# Designing a minibinder for a phage tail assembly chaperone

The target is a phage tail assembly chaperone from Burkholderiaceae.

Target sequence: MLNRSQIFATNDLKSEVVEVPEWGGQVKVTVMTGLARDAFQKTNSDAPRAVSFFEGTLIVATVVGDDDQPLFTEDDIPLLQQRSADVVSRLARVAMRLNGLGVKATEDAEKNSEAAPSGSSGSDSPAS

Starting binder sequence: MREEVRRLVRGMSEEDKEELKRLARRRIMRVLGVDFPLTVEQILFYFPPEVVEAAYYYIRYIRR

Co-folded model of the target and the binder:
């Protein structure tokens, strides 16, 4: 049985280092913490429907430095919206993949009755 | 493979494209907890091609 010390000595946040030569280096993209997810959802609850804003909220929630601390705050979203759309979108795609749109999410979608050709179970249209 | 999936999806009827967008919107809500409508091109960009291909066959052959 795990104890408290063993649990908090671990790091359960998957991450990926992403090369950003346009910015002159690397950043790290992580799975959201519970606090990051809460803030992400709150920021989006009344947000404009702009793709660049949505991608900005993803970056704020997931991009960290070498110390695993967030590089950005919500106040940085307008600044990120002024950066290369291509660069910001690449980071956002990594953020989305790590946070549930990856290959593992495909397996979960099949369990939720998103039809795979091999499954042929396809009566449940709400599942994706 | 990614280009093949793009061609399949871009060739969908407008009705099937609307269903694809609806499925993606619900997936974003389930995974991220936010309601954000993606275009077909954004779906092709953000989602792995395997996931999009599975949704394509579901729409074309199962949920017609």
């Amino acid at each position: 049985m795990l104890n408290r010390s063993q649990i908090f000595a671990t790091n359960d946040l998957k991450s990926e280092v992403v090369e950003v030569p346009e910015w002159g280096g690397q950043v790290k993209v992580t799975v959201m913490t519970g606090l990051a997810r809460d803030a992400f959802q709150k920021t989006n609850s009344d947000a404009p429907r702009a793709v660049s804003f949505f991608e900005g909220t993803l970056i704020v929630a997931t991009v960290v430095g070498d110390d695993d601390q967030p590089l950005f705050t919500e106040d940085d979203i307008p600044l990120l919206q002024q950066r290369s759309a291509d660069v910001v979108s690449r980071l956002a795609r990594v953020a989305m993949r790590l946070n549930g749109l990856g290959v593992k999410a495909t397996e979960d979608a099949e369990k939720n009755s998103e039809a795979a050709p091999s499954g042929s179970s396809g009566s449940d249209s709400p599942a994706s | 493979m990614r280009e093949e999936v793009r061609r399949l999806v871009r060739g969908m009827s407008e009705e099937d494209k609307e269903e694809l967008k609806r499925l993606a919107r619900r997936r974003i809500m389930r995974v991220l907890g936010v309601d954000f409508p993606l275009t077909v091109e954004q779906i092709l960009f953000y989602f792995p091609p395997e996931v999009v291909e599975a949704a394509y066959y579901y729409i074309r052959y199962i949920r017609r």

Every structure and binding effect here comes from computation rather than experiment.

## The second helix and the loops

Should we expect Arg30→Phe, in the binder's second helix, to boost binding?

Prediction: No, expect little change. Neither side chain keeps a steady hold on the target, so although the binder repositions, the ring apparently finds nothing to bury itself against. The starting sequence remains our working design.

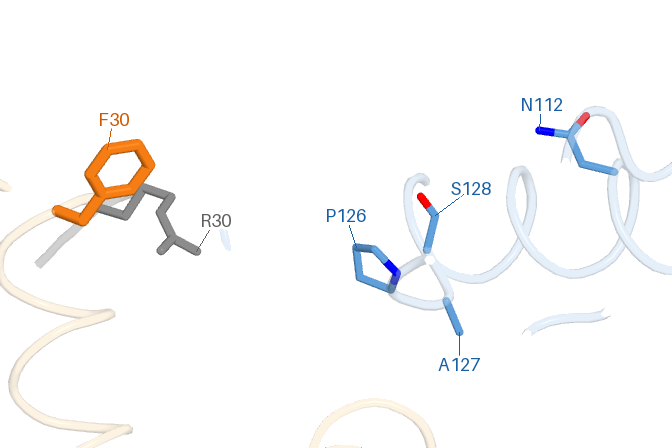
Arg30→Phe, with the old side chain gray, the new one orange, and target Asn112, Pro126, Ala127 and Ser128 blue. In every panel, a dashed line is a polar contact in that particular model; some don't hold up in repeat predictions, and the text doesn't count them.

Should we prioritize Phe47→Met, in the loop after the binder's third helix?

Prediction: Yes, modelled binding rises. Both side chains rest against target Leu101, but the binder settles differently and its Val51 gains contact with target Ala105. Flexible methionine may permit a fit that the rigid ring hinders. Met47 enters the working design.

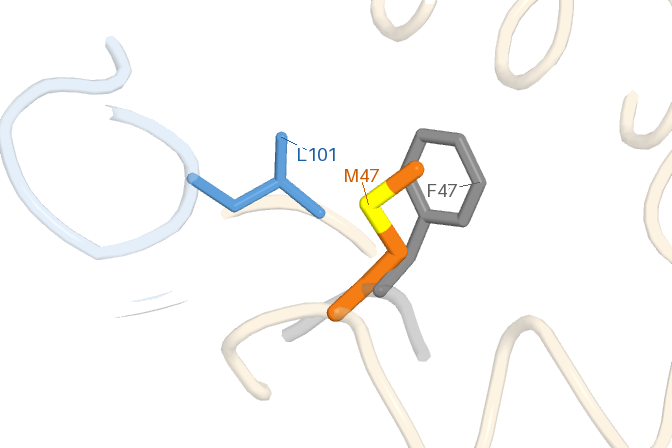
Phe47→Met beside target Leu101.

Suppose someone swaps in Ile28→Pro, Asp35→Gln, Phe45→Gln and Ile62→Lys. Is that an upgrade?

Prediction: No, a large downgrade, with no reliable placement of the binder. In the working design, Ile28 meets target Leu101, Asp35 forms a salt bridge with target Arg49, and Phe45 lies against target Ser89 and Arg93; Ile62 has no lasting contact. Proline could also disrupt the second helix, but we cannot single out one substitution.

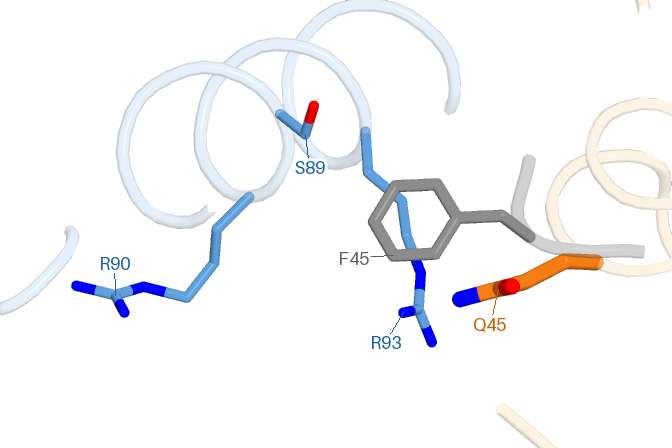
Phe45→Gln, laid onto the earlier pose, near target Ser89, Arg90 and Arg93.

Does Phe36→Leu, in the loop after the binder's second helix, reduce affinity?

Prediction: Yes, computed affinity drops sharply, and no convincing complex emerges. Phe36 nestles among target Arg49, Ala50, Val51 and Phe54. Leucine is also hydrophobic, but smaller and not aromatic, so this version of the interface seems to depend on the ring.

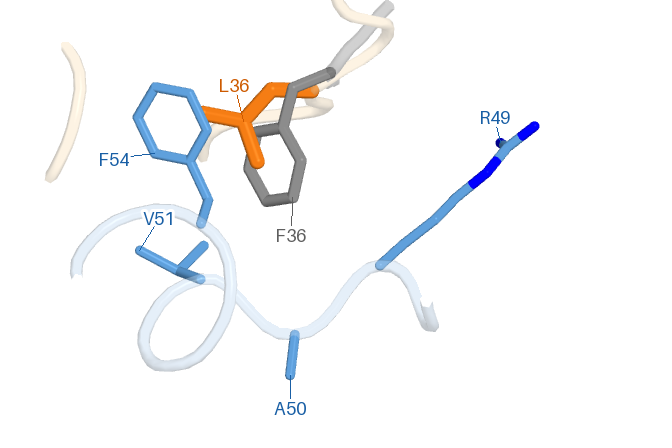
Phe36→Leu with target Arg49, Ala50, Val51 and Phe54.

## Along the second and third helices

Should we expect a boost from Arg30→Glu, Phe45→Asn, Met47→Phe and Ile62→Glu?

Prediction: No, expect a decline. Binder positions 30 and 62 stay disengaged, and Phe47 still meets target Leu101. Where Phe45 covers target Ser89 and Arg93, however, the small, polar asparagine only grazes Arg93. The binder moves, separating its Tyr46 from target Ala92 and its Val51 from target Ala105.

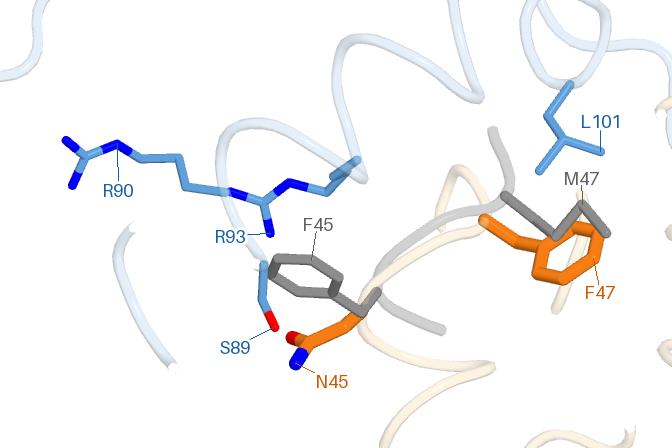
Phe45→Asn and Met47→Phe with target Ser89, Arg90, Arg93 and Leu101.

Is a design with Arg25→Gln and Ile28→Val, both in the second helix, one to prioritize?

Prediction: No, modelled binding falls steeply. Glutamine removes a positive charge near target Arg49, which ought to ease repulsion, but the shorter valine loses isoleucine's contact with target Leu101. The binder also slips away from target Ala92 and Ala105. Lost packing may outweigh any electrostatic relief, though neither substitution is tested alone.

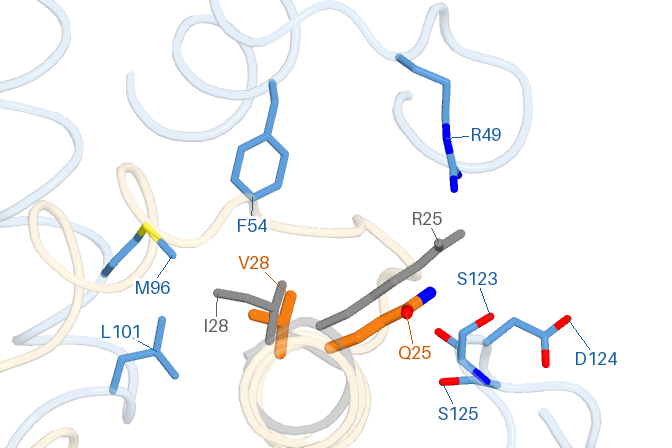
Arg25→Gln and Ile28→Val with target residues including Arg49, Phe54, Met96 and Leu101.

Suppose we make just Phe45→Asn and Met47→Phe. Would that be an upgrade?

Prediction: No, a downgrade. Again Asn45 merely brushes target Arg93, Phe47 stays on target Leu101, and the contacts with target Ala92 and Ala105 disappear. A decline therefore does not need the two glutamates tried earlier. Since Phe47 undoes a favorable substitution, asparagine's own share remains uncertain.

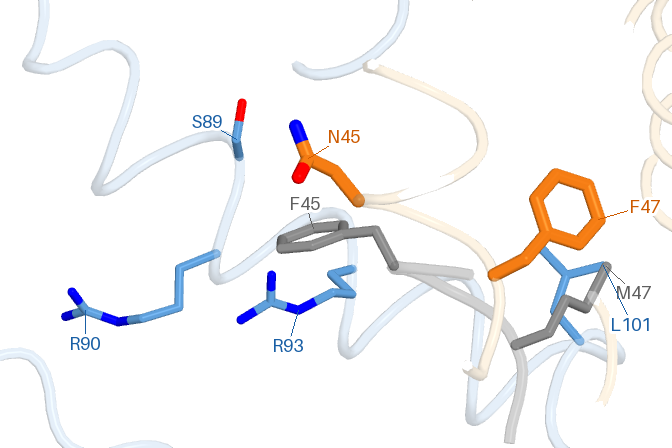
Phe45→Asn and Met47→Phe near target Ser89, Arg90, Arg93 and Leu101.

Does combining Phe36→Val, Pro37→Trp, Tyr46→Asn and Met47→Phe reduce affinity?

Prediction: Yes, expected affinity decreases greatly, and the binder's position becomes uncertain. Binder Phe36 and Pro37 both lean on target Arg49, and Met47 on target Leu101. Binder Tyr46 hydrogen-bonds to target Glu55 while touching Ala92, Arg93 and Met96. Reshaping these patches together probably removes too much support.

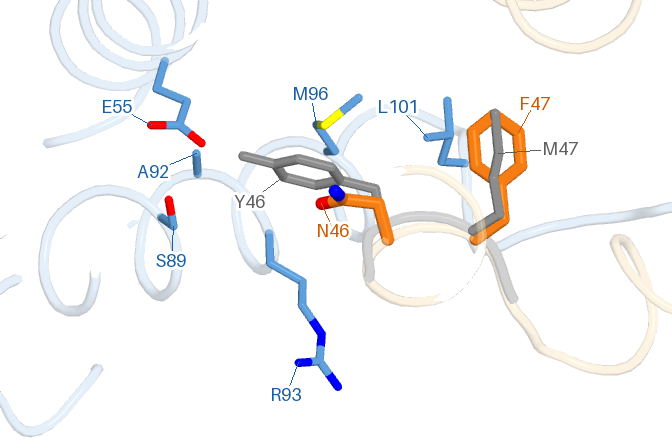
Tyr46→Asn and Met47→Phe, laid onto the earlier pose, near target Glu55, Ala92, Arg93, Met96 and Leu101.

Should we expect Tyr46→Arg, with Val51→Ala in the binder's fourth helix, to boost binding?

Prediction: Yes, a boost is likely. Arg46 replaces tyrosine's hydrogen bond to target Glu55 with a salt bridge and lies against target Val51. Binder Ala51 gives up target Ala105 and only skims Leu101. As the binder resettles, its Leu32 gains target Leu101 and its Pro48 gains target Met96 and Arg97, while its Phe45 and Met47 lose their earlier packing. The charge pair is a plausible cause, but the smaller alanine may also matter. Both join the working design.

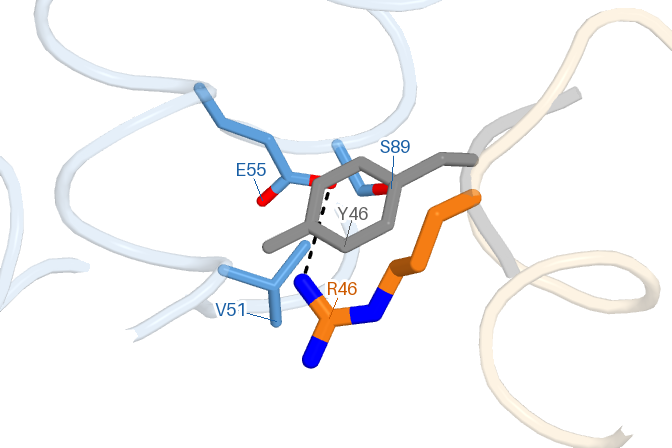
Tyr46→Arg, with the old binder laid onto the new pose, near target Val51, Glu55 and Ser89.

## Around the target's Phe40 and Phe54

Should we prioritize Val34→Asn, Phe36→Gln, Pro37→Arg and Arg46→His when choosing binders to make?

Prediction: No, computed binding falls heavily, leaving no dependable pose. Three nonpolar loop residues, which together cover target Phe40, Arg49, Val51 and Phe54, turn polar or charged. Arg37 might repel target Arg49, and the shorter, mostly neutral His46 is unlikely to preserve the salt bridge to target Glu55.

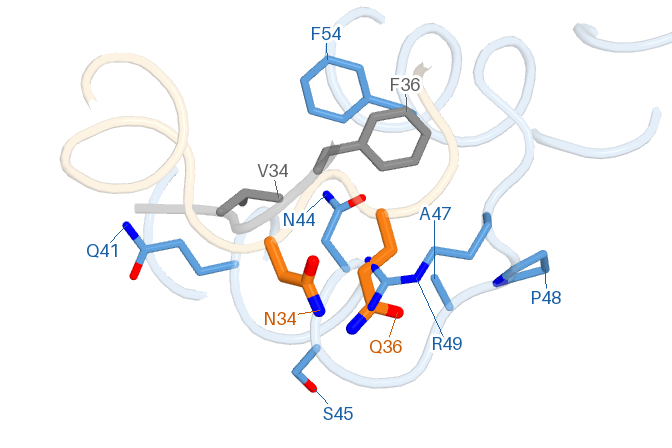
Phe36→Gln and Val34→Asn, laid onto the earlier pose, near target Gln41, Asn44, Arg49 and Phe54.

Suppose Phe36→Leu goes alone into the present working design. Is it an upgrade here?

Prediction: No, a large downgrade. Leucine keeps none of the ring's contacts with target Arg49, Ala50, Val51 and Phe54. Its neighbors loosen too: binder Leu32 leaves target Leu101, Val34 leaves target Gln41, and Asp35 loses its backbone hydrogen bond to target Arg49. In this setting, the ring appears to brace the whole segment.

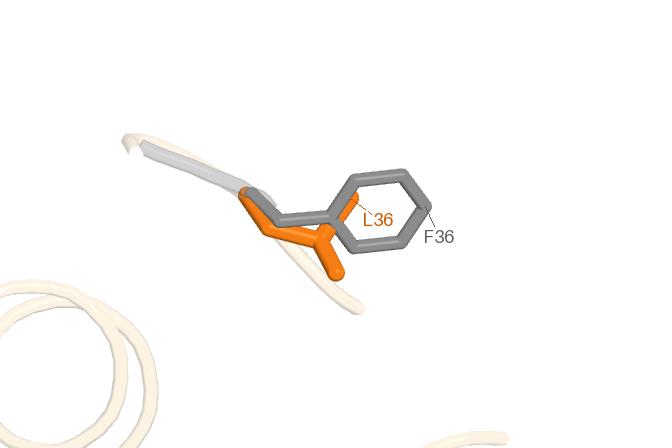
Phe36→Leu, with the old binder laid onto the new pose and no target residue close enough to draw.

Does Leu32→Asn, at the end of the binder's second helix, reduce affinity?

Prediction: Yes, modelled affinity decreases severely, and the binder cannot be placed with confidence. Leu32 touches target Phe40 and Leu101 and makes a backbone hydrogen bond to target Gln41. Asparagine is close in size but polar, so this lone substitution suggests that the site needs a hydrophobic side chain.

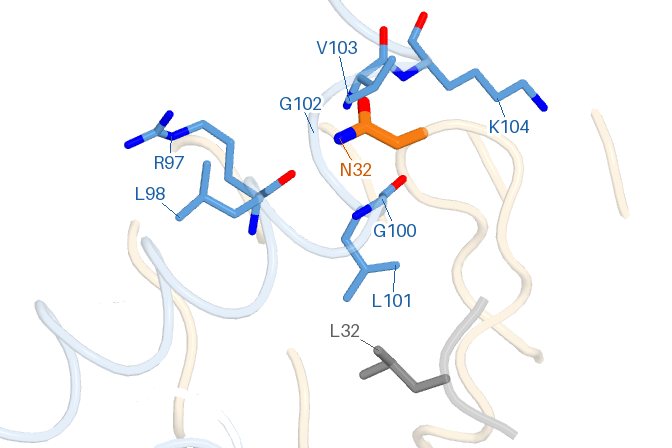
Leu32→Asn, laid onto the earlier pose, with target residues including Gly100, Leu101 and Gly102.

## Around the target's Arg93, Met96 and Leu101

Should we expect Arg2→Phe and Met47→Asp to improve binding?

Prediction: No, expect a steep decline, without a trustworthy bound arrangement. Replacing Arg2 in the first helix removes a like charge near target Arg93. Binder Met47 only lightly touches target Arg93 and Met96, so the contacts do not explain so large a loss. Burying aspartate's charge is one possible cost.

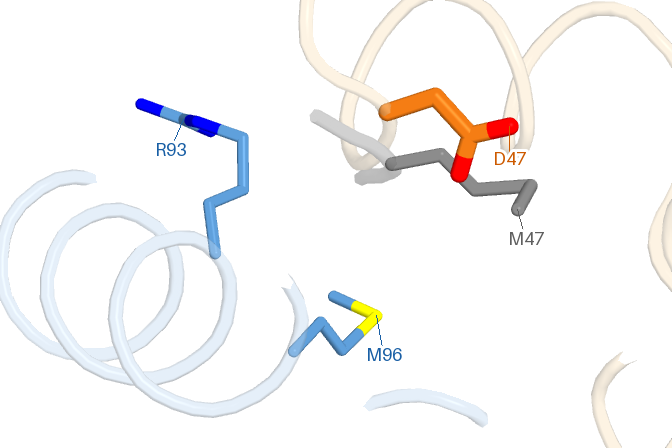
Met47→Asp, laid onto the earlier pose, near target Arg93 and Met96.

Do Arg2→Lys and Phe36→Tyr deserve priority?

Prediction: No, computed binding falls. Lys2 has no steady partner. Tyr36 retains target Val51 and Phe54 and hydrogen-bonds to the backbone of target Ala50 and Val51, but no longer presses against Arg49 and Ala50. Binder Val34 also loses target Phe54. Accommodating the hydroxyl may cost more in packing than its hydrogen bonds return.

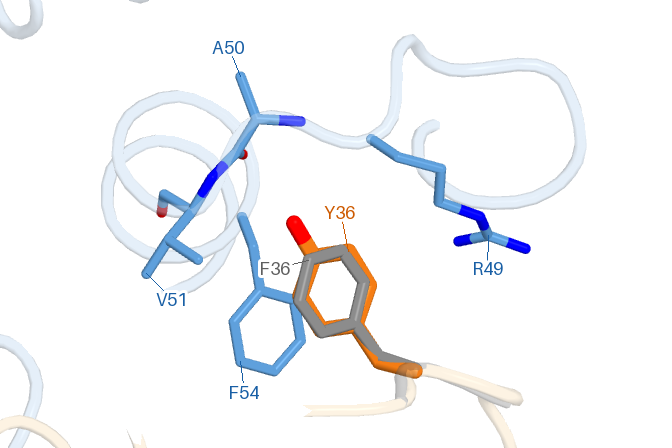
Phe36→Tyr, with the old binder laid onto the new pose, near target Arg49, Ala50, Val51 and Phe54.

Suppose someone introduces Val31→Gly and Phe45→Asn. Would binding benefit?

Prediction: No, this is a major downgrade, with no well-defined complex. Val31 sits against target Gly100 and Leu101 and makes a backbone hydrogen bond to target Arg37. Glycine removes that side chain and may loosen the helix. Phe45 now offers only a backbone hydrogen bond to target Arg93, though its replacement could contribute.

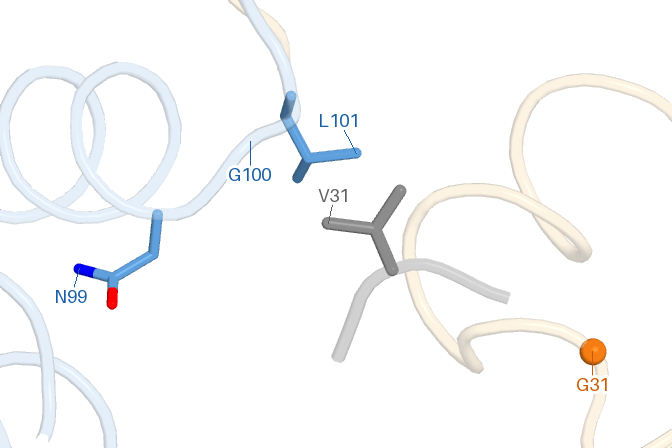
Val31→Gly, laid onto the earlier pose, near target Asn99, Gly100 and Leu101.

Do Arg46→Asn, Met47→Ser, Pro48→Asn and Ile62→Leu reduce affinity?

Prediction: Yes, expected affinity drops a long way, and no credible pose remains. Neutral Asn46 cannot form the salt bridge to target Glu55, and Asn48 lacks the rigid ring that meets target Met96 and Arg97. These seem likelier causes than replacing the lightly engaged Met47 or the unengaged Ile62.

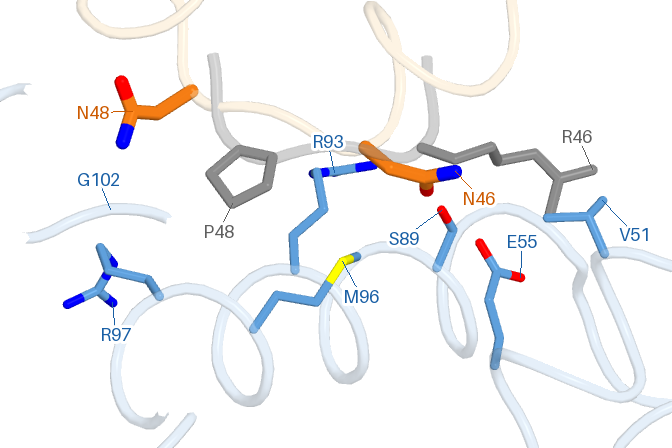
Arg46→Asn and Pro48→Asn, laid onto the earlier pose, near target Val51, Glu55, Met96 and Arg97.

Should we expect a boost from Arg27→Ala, Leu32→Phe, Phe36→Leu and Gln42→Glu?

Prediction: Yes, a boost is likely. Phe32 keeps leucine's contacts with target Phe40, Gln41 and Leu101 and extends to target Met32, Phe54, Leu58, Met96 and Asn99, a largely hydrophobic pocket. Leu36 now holds target Arg49, Val51 and Phe54, while Glu42 touches target Val51 just as glutamine does. Ala27 gives up arginine's hydrogen bond to the backbone of target Gly100 and most of its contact with Leu101.

Elsewhere, binder Leu23, Ile28 and Arg30 gain target Glu110, Phe54 and Asp108, respectively, and Val34 loses target Gln41. Perhaps a ring at position 32 supplies the anchoring otherwise needed from position 36, although no design isolates it. All four substitutions are kept.

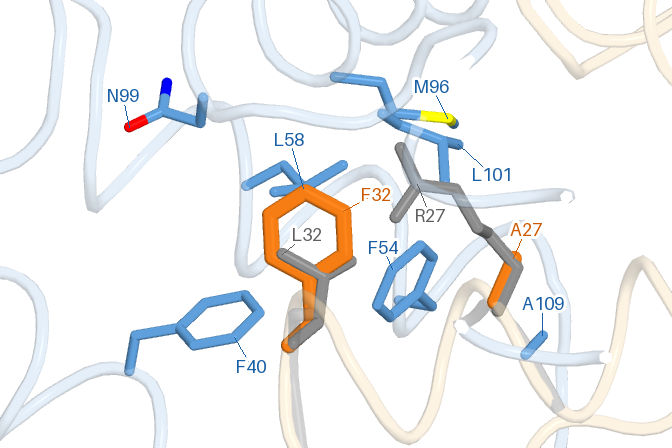
Leu32→Phe and Arg27→Ala, with the old binder laid onto the new pose, near target Phe40, Phe54, Leu58, Met96 and Leu101.

Should we prioritize Arg22→Val and Pro48→Lys?

Prediction: No, modelled binding falls drastically, and the binder has no reliable placement. Arg22, in the second helix, makes no lasting contact, whereas Pro48 rests on target Met96 and Arg97. Lysine may slacken the loop and repel target Arg97, though valine could also weaken the helix.

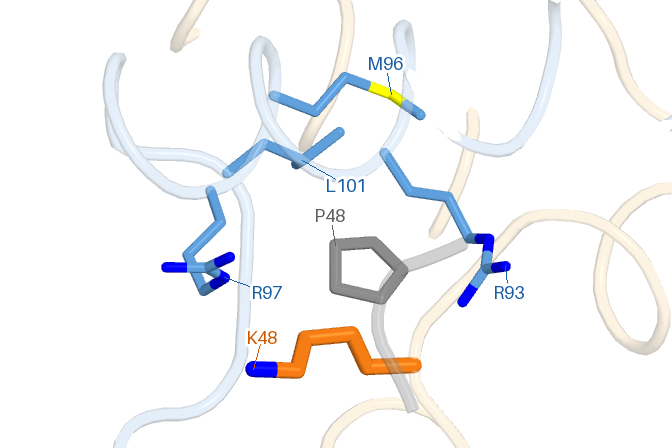
Pro48→Lys with target Arg93, Met96, Arg97 and Leu101.

## The whole interface

The best design carries Arg27→Ala, Leu32→Phe, Phe36→Leu, Gln42→Glu, Tyr46→Arg, Phe47→Met and Val51→Ala. It is predicted to bind far better than the start, with a confidently modelled interface.

Final binder sequence: MREEVRRLVRGMSEEDKEELKRLARRAIMRVFGVDLPLTVEEILFRMPPEAVEAAYYYIRYIRR

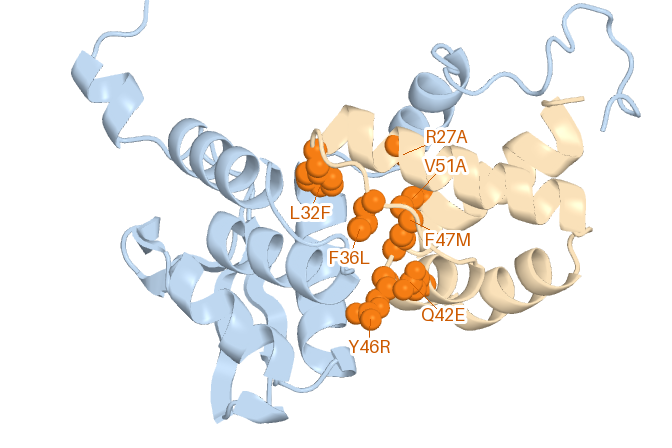
The final complex, with the target pale blue, the binder pale orange, and side chains that differ from the start as orange spheres.

What, then, does this target want? The predictions favor a hydrophobic center: phenylalanine at binder position 32, reaching among target Phe40, Phe54, Leu58, Met96 and Leu101, flanked by binder Ile28, Val31 and Val34. Binder position 36 should be nonpolar, with leucine succeeding only in the combination that includes Phe32.

Around that center, they favor complementary charges, with binder Asp35 facing target Arg49 and binder Arg46 facing target Glu55. They also favor flexible methionine at binder position 47 and proline at 48, against target Met96 and Arg97.

They argue against polar replacements at binder positions 32 and 36, even one that adds hydrogen bonds. More tentatively, because these substitutions come in groups, they discourage shrinking Ile28 or Val31, making Phe45 polar, putting proline or glycine in the second helix, and placing a charge at position 47 or 48.